# An antibody interface on a bacterial plasmid stabilization protein

A glutamate on one helix of the target, a bacterial plasmid stabilization protein, lay within reach of both chains of the starting antibody Fv, beside a patch of phenylalanines. All structures and outcomes described here were computed predictions, not laboratory measurements.

Target sequence: MQIYFTENFKKKFNKLPGKIQDKFEKRLDMFIKTPSHPFLKVHPLRGNLIGYRAFSVTGDYRVVYKLIDKNSAKFISIGTHAQVYE

Starting design: VH: QVQLVQSGAEVKKPGSSVKVSCKASGGTYDRYIDGWVRQAPGQGLEWVGSVLPDSGTANYARKFQGRVTITADKSSNIAYMELTSLRFEDTAVYYCARANLALGSGTYEISYYYFDVWGQGTTVTVSS VL: QSALTQPPSASGSPGQSVTISCTGTYNNGREIKSVSWYQQHAGKVPKLMIFEDNKRPSGVPDRFSGSKSGNTASLTVSGLQAEDEADYYCSSSTFLSTLFVFGGGTKLTVL

Here is the predicted structure of the unmutated complex.
Amino acid sequence: MQIYFTENFKKKFNKLPGKIQDKFEKRLDMFIKTPSHPFLKVHPLRGNLIGYRAFSVTGDYRVVYKLIDKNSAKFISIGTHAQVYE
Amino acid sequence: QVQLVQSGAEVKKPGSSVKVSCKASGGTYDRYIDGWVRQAPGQGLEWVGSVLPDSGTANYARKFQGRVTITADKSSNIAYMELTSLRFEDTAVYYCARANLALGSGTYEISYYYFDVWGQGTTVTVSS
Amino acid sequence: QSALTQPPSASGSPGQSVTISCTGTYNNGREIKSVSWYQQHAGKVPKLMIFEDNKRPSGVPDRFSGSKSGNTASLTVSGLQAEDEADYYCSSSTFLSTLFVFGGGTKLTVL
Repeated sequence: MQIYFTENFKKKFNKLPGKIQDKFEKRLDMFIKTPSHPFLKVHPLRGNLIGYRAFSVTGDYRVVYKLIDKNSAKFISIGTHAQVYE
Repeated sequence: QVQLVQSGAEVKKPGSSVKVSCKASGGTYDRYIDGWVRQAPGQGLEWVGSVLPDSGTANYARKFQGRVTITADKSSNIAYMELTSLRFEDTAVYYCARANLALGSGTYEISYYYFDVWGQGTTVTVSS
Repeated sequence: QSALTQPPSASGSPGQSVTISCTGTYNNGREIKSVSWYQQHAGKVPKLMIFEDNKRPSGVPDRFSGSKSGNTASLTVSGLQAEDEADYYCSSSTFLSTLFVFGGGTKLTVL
């Protein structure tokens, strides 16, 4: 699985608390090996984010992404539930 | 095997600019980062900045922000570092270095990186 | 934003082992990751000795080893030889950027 990051994702990631950045790295490794892993709690999004998916980093933190093809994904945003869905 | 060859020594006056080049030859990395590291006389290694040639995205050490521009031309395999508003304290040897992103355990441009190939260094002397 | 602290000097006799520490914290509380070590002889260009905490590039002797625990990385040189006398720098980069930092360096003297 190849992962692409938008500039928006990189900007938001670099403002996160360091412990959340570390947790994201662990969840990224999990996603690359097993995109459907139960701990990720992957789900499709609705409304103005239709066509996107999200996975859980920790508690309130989410990653919003879109599948480009069967072997690649584009990560769009990261943050708390309120931050990524607004 | 990749080799990095840098442009020759420079003597510059305070307030002027210098542009150092670094040409790679003898092999290809598919994905890589070009970095610039300096060493003032008797001092340690100091990272100046790095560029990802595929996108042109560059990052710089805070102390050089606004004075340094690092670029790379993937087609010619040449990287450049330009440092402006030169000061006496900028007197140093400037190394280019390259990181092979295919050797890391990450998935590409998001990997931690390390410089596995180094140029011979370019001495920049700032004097009146 | 990050600082990597190394002892300014270290020493040992031929055949002994010497360990050089590298301790760092990021302002945001993030753990240092993927530490690399560089050797520099006087007047020479730096050489990569260890990457990804404990891996050796081809051609680096196995008497050079690296480890990391929490915010402290270590370079161990066993079976110390005269040619190991050099400056040693730890380094780390930041995830999802090209940001990079060196430690202050350690001068290793072989007695």

Numbering ran sequentially along each chain, rather than by an antibody scheme. Each round mutated the best design so far, called the parent. The antibody approached the target with heavy-chain CDR-H3 and light-chain CDR-L1 and CDR-L3.

## 1. Light-chain Arg30Lys and Glu31Pro

In CDR-L1, Arg30 lay against target Gly18, Gln21 and Asp22 and formed salt bridges with Asp22 and Glu25, while Glu31 sat near the like-charged Asp22. Predicted recognition of the target was about equal to the parent's, and the parent was kept. Lys30 only grazed Gln21, Pro31 made no stable contact, and light-chain Asn28 lost some of its contacts. Relief of charge repulsion may have offset these losses.

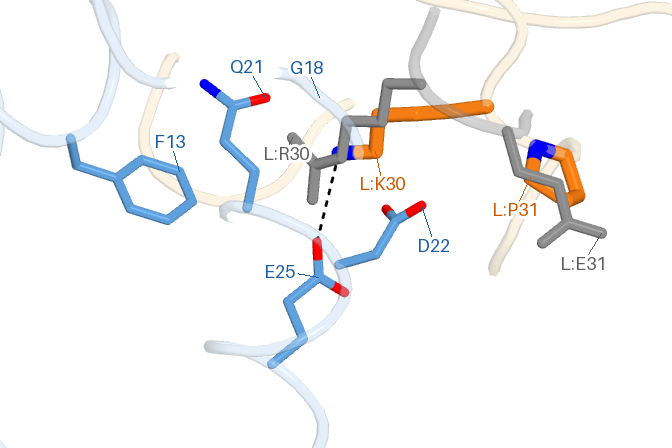
Light-chain Arg30Lys and Glu31Pro near target Gln21, Asp22 and Glu25, with old side chains gray, new ones orange and target residues blue. The close-ups each come from a single predicted structure, whose polar contacts are dashed; a bond that most other predictions lack is treated as absent in the text.

## 2. Light-chain Arg30Ser and Leu96Phe

Arg30 was replaced together with CDR-L3 Leu96, which rested on target Phe5, Phe9 and Phe13. No clear effect on affinity was expected, and the parent stayed. Ser30 touched Gly18 and hydrogen-bonded to Asp22, while Phe96 kept the aromatic contacts and reached Lys10. The arginine's salt bridges thus appeared dispensable in this combination.

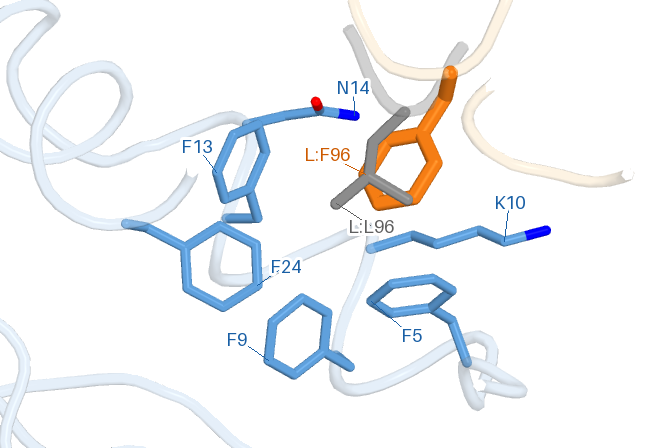
Light-chain Leu96Phe beside target Phe5, Phe9, Lys10 and Phe13.

## 3. Light-chain Arg30Gly, Phe95Thr and Leu96Phe

The same positions changed along with CDR-L3 Phe95, which lay against target Phe13, Phe24, Glu25 and Leu28. The combination seemed to hurt predicted binding and was dropped. No reliable pose emerged. Since Leu96Phe had been tolerated, suspicion fell on the glycine or on the small, polar threonine facing a largely hydrophobic surface.

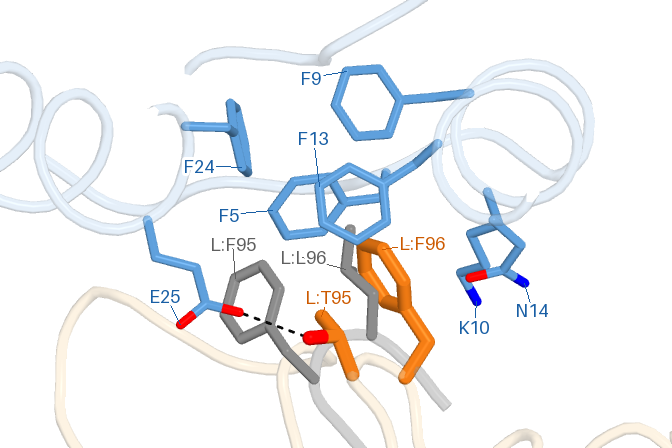
Light-chain Leu96Phe and Phe95Thr near target Phe5, Phe9, Phe13 and Phe24.

## 4. Heavy-chain Tyr108Arg and Glu109Thr, light-chain Arg30Tyr

In CDR-H3, Tyr108 had no stable contact and Glu109 brushed target Phe5 and Lys10; Arg30 faced the acidic helix. With these mutations in place, predicted binding fell, and the parent was retained. The complex could not be modelled with confidence. A more positive loop near Lys10, or the loss of charge opposite Asp22, might have contributed.

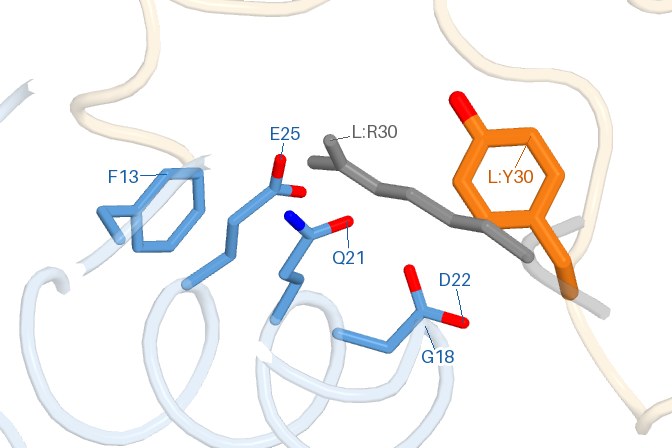
Light-chain Arg30Tyr, overlaid on the parent's pose, near target Gln21, Asp22 and Glu25.

## 5. Heavy-chain Tyr108Phe and light-chain Phe95Gly

Tyr108, free of stable contacts, lost its hydroxyl, and Phe95 lost the ring lying between target Phe13 and Leu28. Interaction with the target was predicted to be disfavoured, and the variant was set aside. Its placement was uncertain. Removing a whole hydrophobic side chain from the interface was the likelier cause.

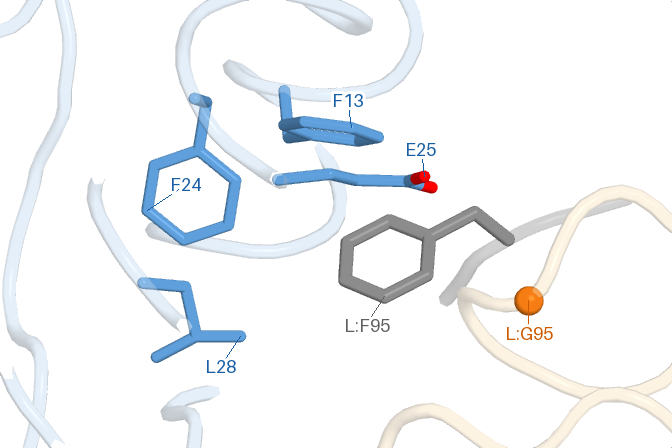
Light-chain Phe95Gly opposite target Phe13, Phe24, Glu25 and Leu28.

## 6. Light-chain Arg30Gln and Phe95Ile

These mutations replaced the arginine paired with target Asp22 and Glu25 and the ring against Phe13 and Leu28. Modelled recognition was poorer than in the parent, which remained. Again no dependable pose was found. Given the earlier tolerance at position 30, the result suggested that a branched hydrophobic side chain could not stand in for Phe95.

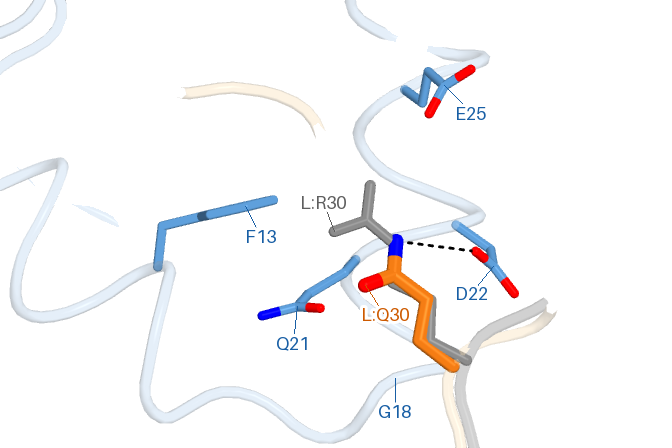
Light-chain Arg30Gln near target Gly18, Gln21, Asp22 and Glu25.

## 7. Heavy-chain Ile110Leu and light-chain Leu96Val

CDR-H3 Ile110 touched target Phe5 and Leu28, and Leu96 touched Phe5, Phe9 and Phe13. The expected effect on affinity was negligible, so the parent stood. Leu110 kept the same partners, whereas the shorter Val96 contacted Lys10 and Phe13. Both positions apparently allowed some variation in hydrophobic shape.

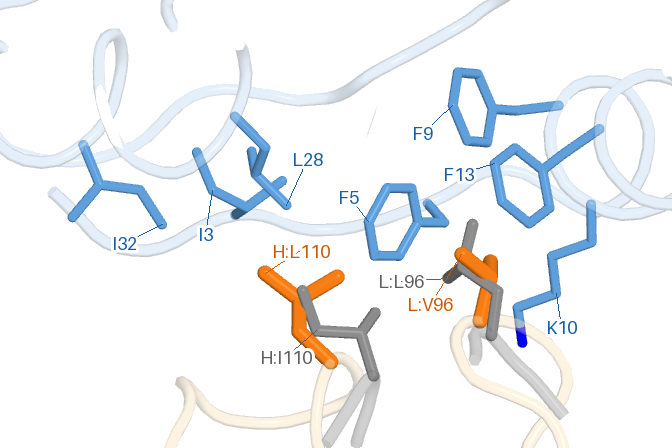
Light-chain Leu96Val and heavy-chain Ile110Leu near target Phe5, Phe9, Phe13 and Leu28.

## 8. Heavy-chain Gly106Arg, Tyr108His and Glu109Asp

Neither Gly106 nor Tyr108 held a stable contact, and Glu109 only skimmed target Phe5 and Lys10. The set seemed to help predicted binding and became the new parent.

Arg106 formed salt bridges with target Glu25 and Asp29, and Asp109 settled against Phe5. His108 lay against Gln2 and Tyr4 and made a backbone-to-backbone hydrogen bond with Ile3, engaging the target's N-terminal strand. This wider interface probably outweighed the contacts lost between heavy-chain Ile110 and Phe5 and between light-chain Phe95 and Phe24, though no mutation could be credited alone.

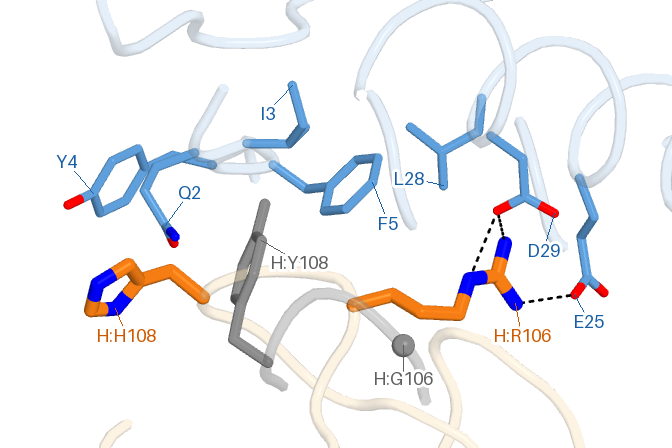
Heavy-chain Tyr108His and Gly106Arg with target Gln2, Ile3, Tyr4, Glu25 and Asp29.

## 9. Heavy-chain Arg106Lys and Tyr112Phe, light-chain Leu96Ile

Arg106 paired with target Glu25 and Asp29, CDR-H3 Tyr112 hydrogen-bonded to Glu25, and Leu96 met the phenylalanine patch and, through a backbone hydrogen bond, Asn14. With these substitutions, predicted binding declined, and they were discarded. Lys106 scarcely reached Asp29, Phe112 touched Glu25 without a hydroxyl to donate, and Ile96 lost Phe9 and Asn14 while gaining Lys10. The missing polar bonds plausibly accounted for the decline.

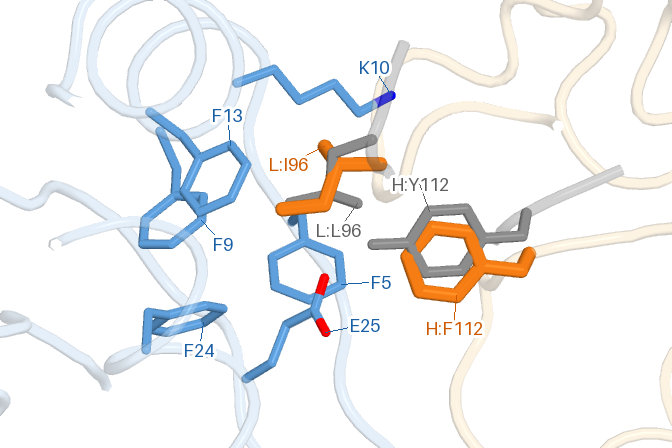
Light-chain Leu96Ile and heavy-chain Tyr112Phe near target Phe5, Phe13 and Glu25.

## 10. Heavy-chain Asp109Gly and light-chain Phe95His

Asp109 rested on target Phe5, and Phe95 on Phe13, Glu25 and Leu28. The modelled interaction was strongly disfavoured, and the parent was kept. No credible pose remained. Histidine's polar ring may have suited the hydrophobic surface poorly, and glycine may have loosened CDR-H3.

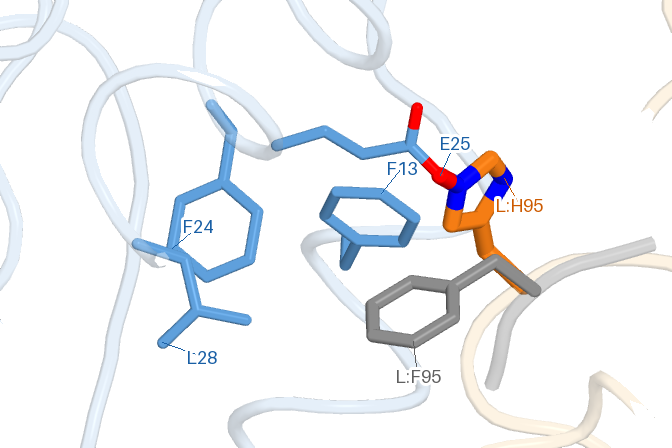
Light-chain Phe95His facing target Phe13, Phe24, Glu25 and Leu28.

## 11. Heavy-chain Arg106Lys and light-chain Phe95Ile

This round altered the arginine bridging target Glu25 and Asp29 and the ring against Phe13 and Leu28. Predicted recognition was poorer than in the parent, which was retained. The pose shifted: Ile95 held no stable contact and Lys106 only grazed Asp29. Heavy-chain His108 and Ile110 gained contacts with Ile32 and Phe5, respectively, but these apparently did not compensate.

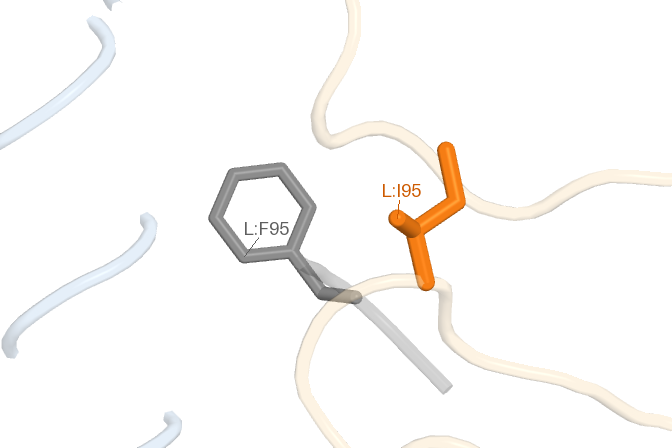
Light-chain Phe95Ile, with the parent overlaid on the new pose and no target residue near enough to draw.

## 12. Heavy-chain Arg106Ser, light-chain Arg30Ser and Ser97Lys

Both arginines formed salt bridges with the target's acidic residues, while CDR-L3 Ser97 brushed Asn14. The expected effect on affinity was severely detrimental, and the variant was dropped. It had no trustworthy pose. Arg30Ser had been tolerated earlier, so losing both arginines together, or adding a long lysine near Asn14, may have been responsible.

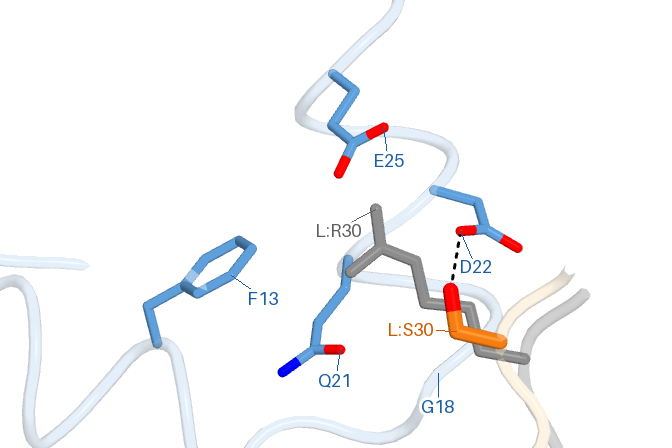
Light-chain Arg30Ser near target Gly18, Gln21, Asp22 and Glu25.

## 13. Heavy-chain Leu103Ile and Thr107Ile

In CDR-H3, Leu103 had no stable contact, and Thr107 lay against target Ile3 and Phe5. The pair appeared to help predicted binding and was carried forward.

Ile103 remained out of contact, and Ile107 lightly touched Ile3, Phe5, Leu28 and Ile32, a hydrophobic surface suited to its side chain. Arg106 gave up both salt bridges, instead lying against Ile32 and forming a backbone-to-backbone hydrogen bond with Ile3. His108 gained a hydrogen bond to Gln2. Closer pairing with the strand may therefore have mattered more than the salt bridges.

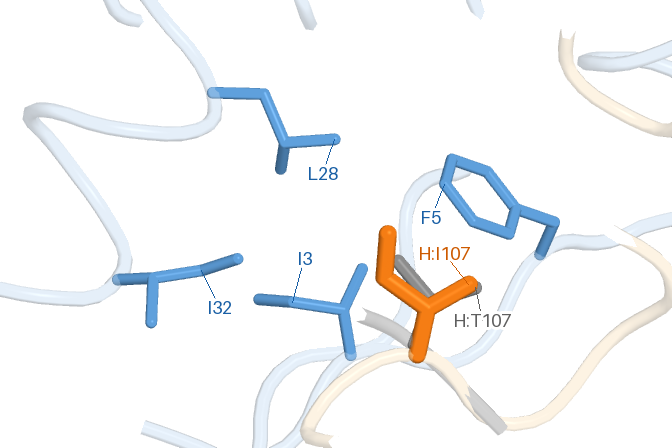
Heavy-chain Thr107Ile among target Ile3, Phe5, Leu28 and Ile32.

## 14. Heavy-chain His108Val and Tyr112Lys

His108 engaged target Gln2, Ile3 and Tyr4, and Tyr112 both touched and hydrogen-bonded to Glu25. With these mutations, predicted binding fell sharply, and the parent stayed. Val108 kept the backbone bond and the Tyr4 contact but lost Gln2, and heavy-chain Asp109 lost a contact with Lys10. Lys112 formed a salt bridge with Glu25, yet charge pairing seemingly could not replace what the two rings had provided.

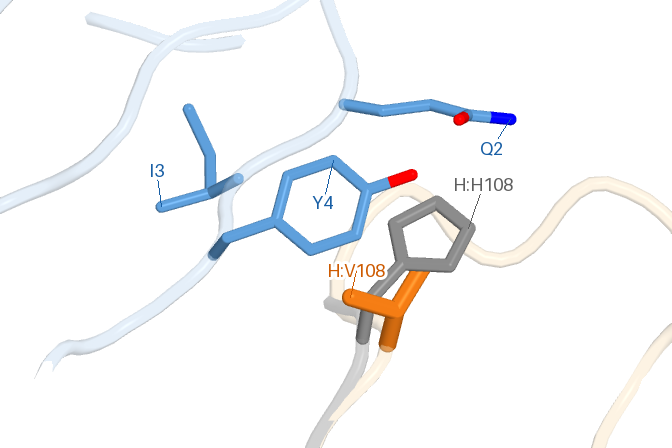
Heavy-chain His108Val beside target Gln2, Ile3 and Tyr4.

## 15. Heavy-chain Arg106Gly and His108Gly, light-chain Leu96Gly

Arg106 and His108 held the target's strand at Ile3, and Leu96 covered Phe5, Phe9, Lys10 and Phe13. Interaction was predicted to be heavily disfavoured, and the variant was discarded. No confident placement was obtained. Glycine can still form backbone hydrogen bonds, but lost side-chain packing and added flexibility probably undermined both regions.

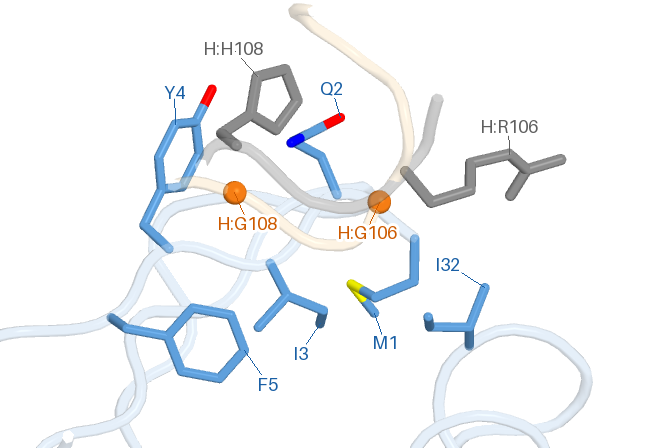
Heavy-chain His108Gly and Arg106Gly near target Gln2, Ile3, Tyr4 and Ile32.

## 16. Heavy-chain Gly104Lys and light-chain Thr94Ile

Neither CDR-H3 Gly104 nor CDR-L3 Thr94 made stable contact with the target. Predicted recognition improved over the parent, and this variant replaced it. The new side chains also stayed out of contact, while heavy-chain Asp109 no longer packed against Lys10, nor light-chain Phe95 against Phe5. The contacts did not explain the gain, although an effect on loop conformation was possible.

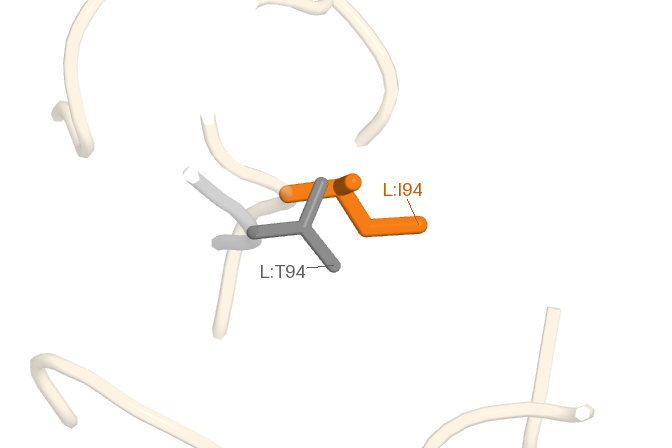
Light-chain Thr94Ile, with no target residue close enough to draw.

## 17. Heavy-chain Tyr112Arg, light-chain Arg30Gly and Phe95Trp

All three original residues touched target Glu25, with Arg30 also reaching Asp22 and Phe95 covering Phe13 and Leu28. The expected effect on affinity was strongly detrimental, and the parent remained. Arg112 formed a salt bridge with Glu25, Gly30 lost stable contact, and Trp95 kept the phenylalanine's partners and added Phe24. As in round 14, a cation at position 112 accompanied a large loss, though the other mutations could have shared responsibility.

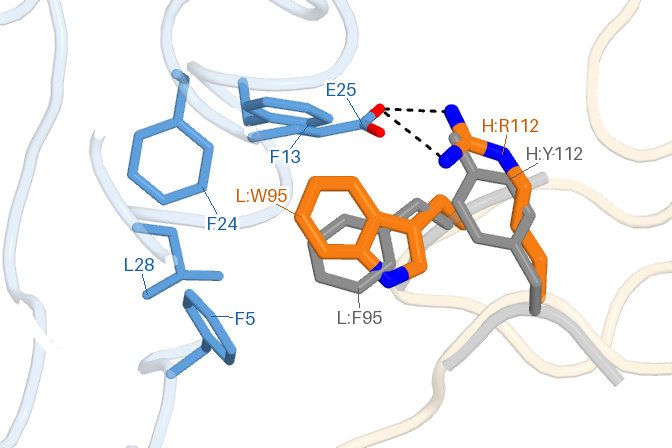
Light-chain Phe95Trp and heavy-chain Tyr112Arg near target Phe13, Phe24, Glu25 and Leu28.

## 18. Heavy-chain Arg106Asp and Tyr112Gly, light-chain Ile94His

Arg106 engaged target Ile3 and Ile32, Tyr112 bonded to Glu25, and Ile94 had no stable contact. The set seemed to hurt predicted binding greatly and was dropped. No reliable pose was found. Aspartate would be poorly matched to Ile32 and the acidic residues nearby, and glycine removed the tyrosine's packing and hydrogen bond together.

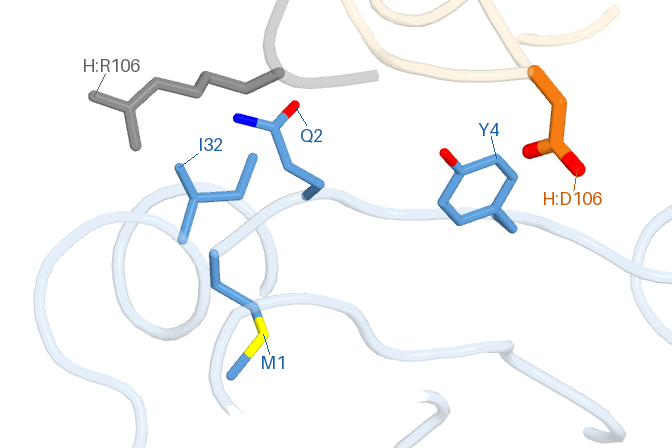
Heavy-chain Arg106Asp, overlaid on the parent's pose, near target Met1, Gln2, Tyr4 and Ile32.

## The resulting design and the target's preferences

The best design came from round 16, with a confidently modelled interface and much better predicted binding than the start. It carried heavy-chain Leu103Ile, Gly104Lys, Gly106Arg, Thr107Ile, Tyr108His and Glu109Asp, and light-chain Thr94Ile.

Final design: VH: QVQLVQSGAEVKKPGSSVKVSCKASGGTYDRYIDGWVRQAPGQGLEWVGSVLPDSGTANYARKFQGRVTITADKSSNIAYMELTSLRFEDTAVYYCARANLAIKSRIHDISYYYFDVWGQGTTVTVSS VL: QSALTQPPSASGSPGQSVTISCTGTYNNGREIKSVSWYQQHAGKVPKLMIFEDNKRPSGVPDRFSGSKSGNTASLTVSGLQAEDEADYYCSSSIFLSTLFVFGGGTKLTVL

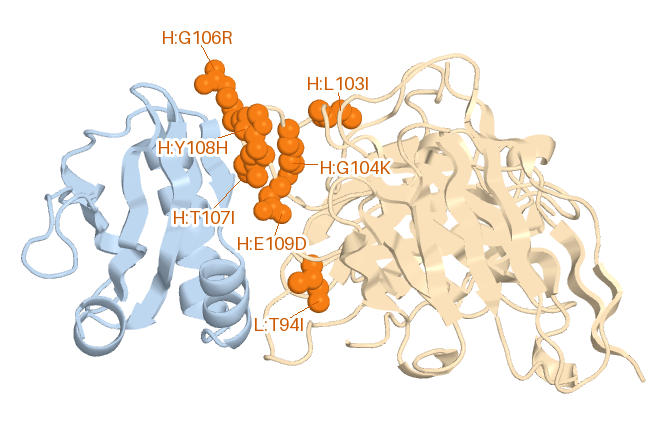
The final complex, with the target pale blue, the antibody pale orange and side chains that differ from the start as orange spheres.

Along the target's N-terminal strand, the predictions favoured a CDR-H3 whose backbone bonded to Ile3 at heavy-chain positions 106 and 108. Heavy-chain Arg106 and Ile107 covered Ile32, His108 offered a polar ring to Gln2 and Tyr4, and Asp109 lay against Phe5 with a salt bridge to Lys10.

On the helices, they favoured light-chain Phe95 against Phe13 and Leu28, a hydrophobic side chain at light-chain position 96, and heavy-chain Tyr112 as hydrogen-bond donor to Glu25. Light-chain Arg30 and Lys33 complemented Asp22, although position 30 tolerated lysine or serine in some combinations.

Every variant that replaced light-chain Phe95, or heavy-chain Arg106, His108 or Tyr112 once present, was predicted to bind less well, although none of these changes was tested alone. The predictions argued against glycine at contact positions and against trading a well-packed ring for a salt bridge.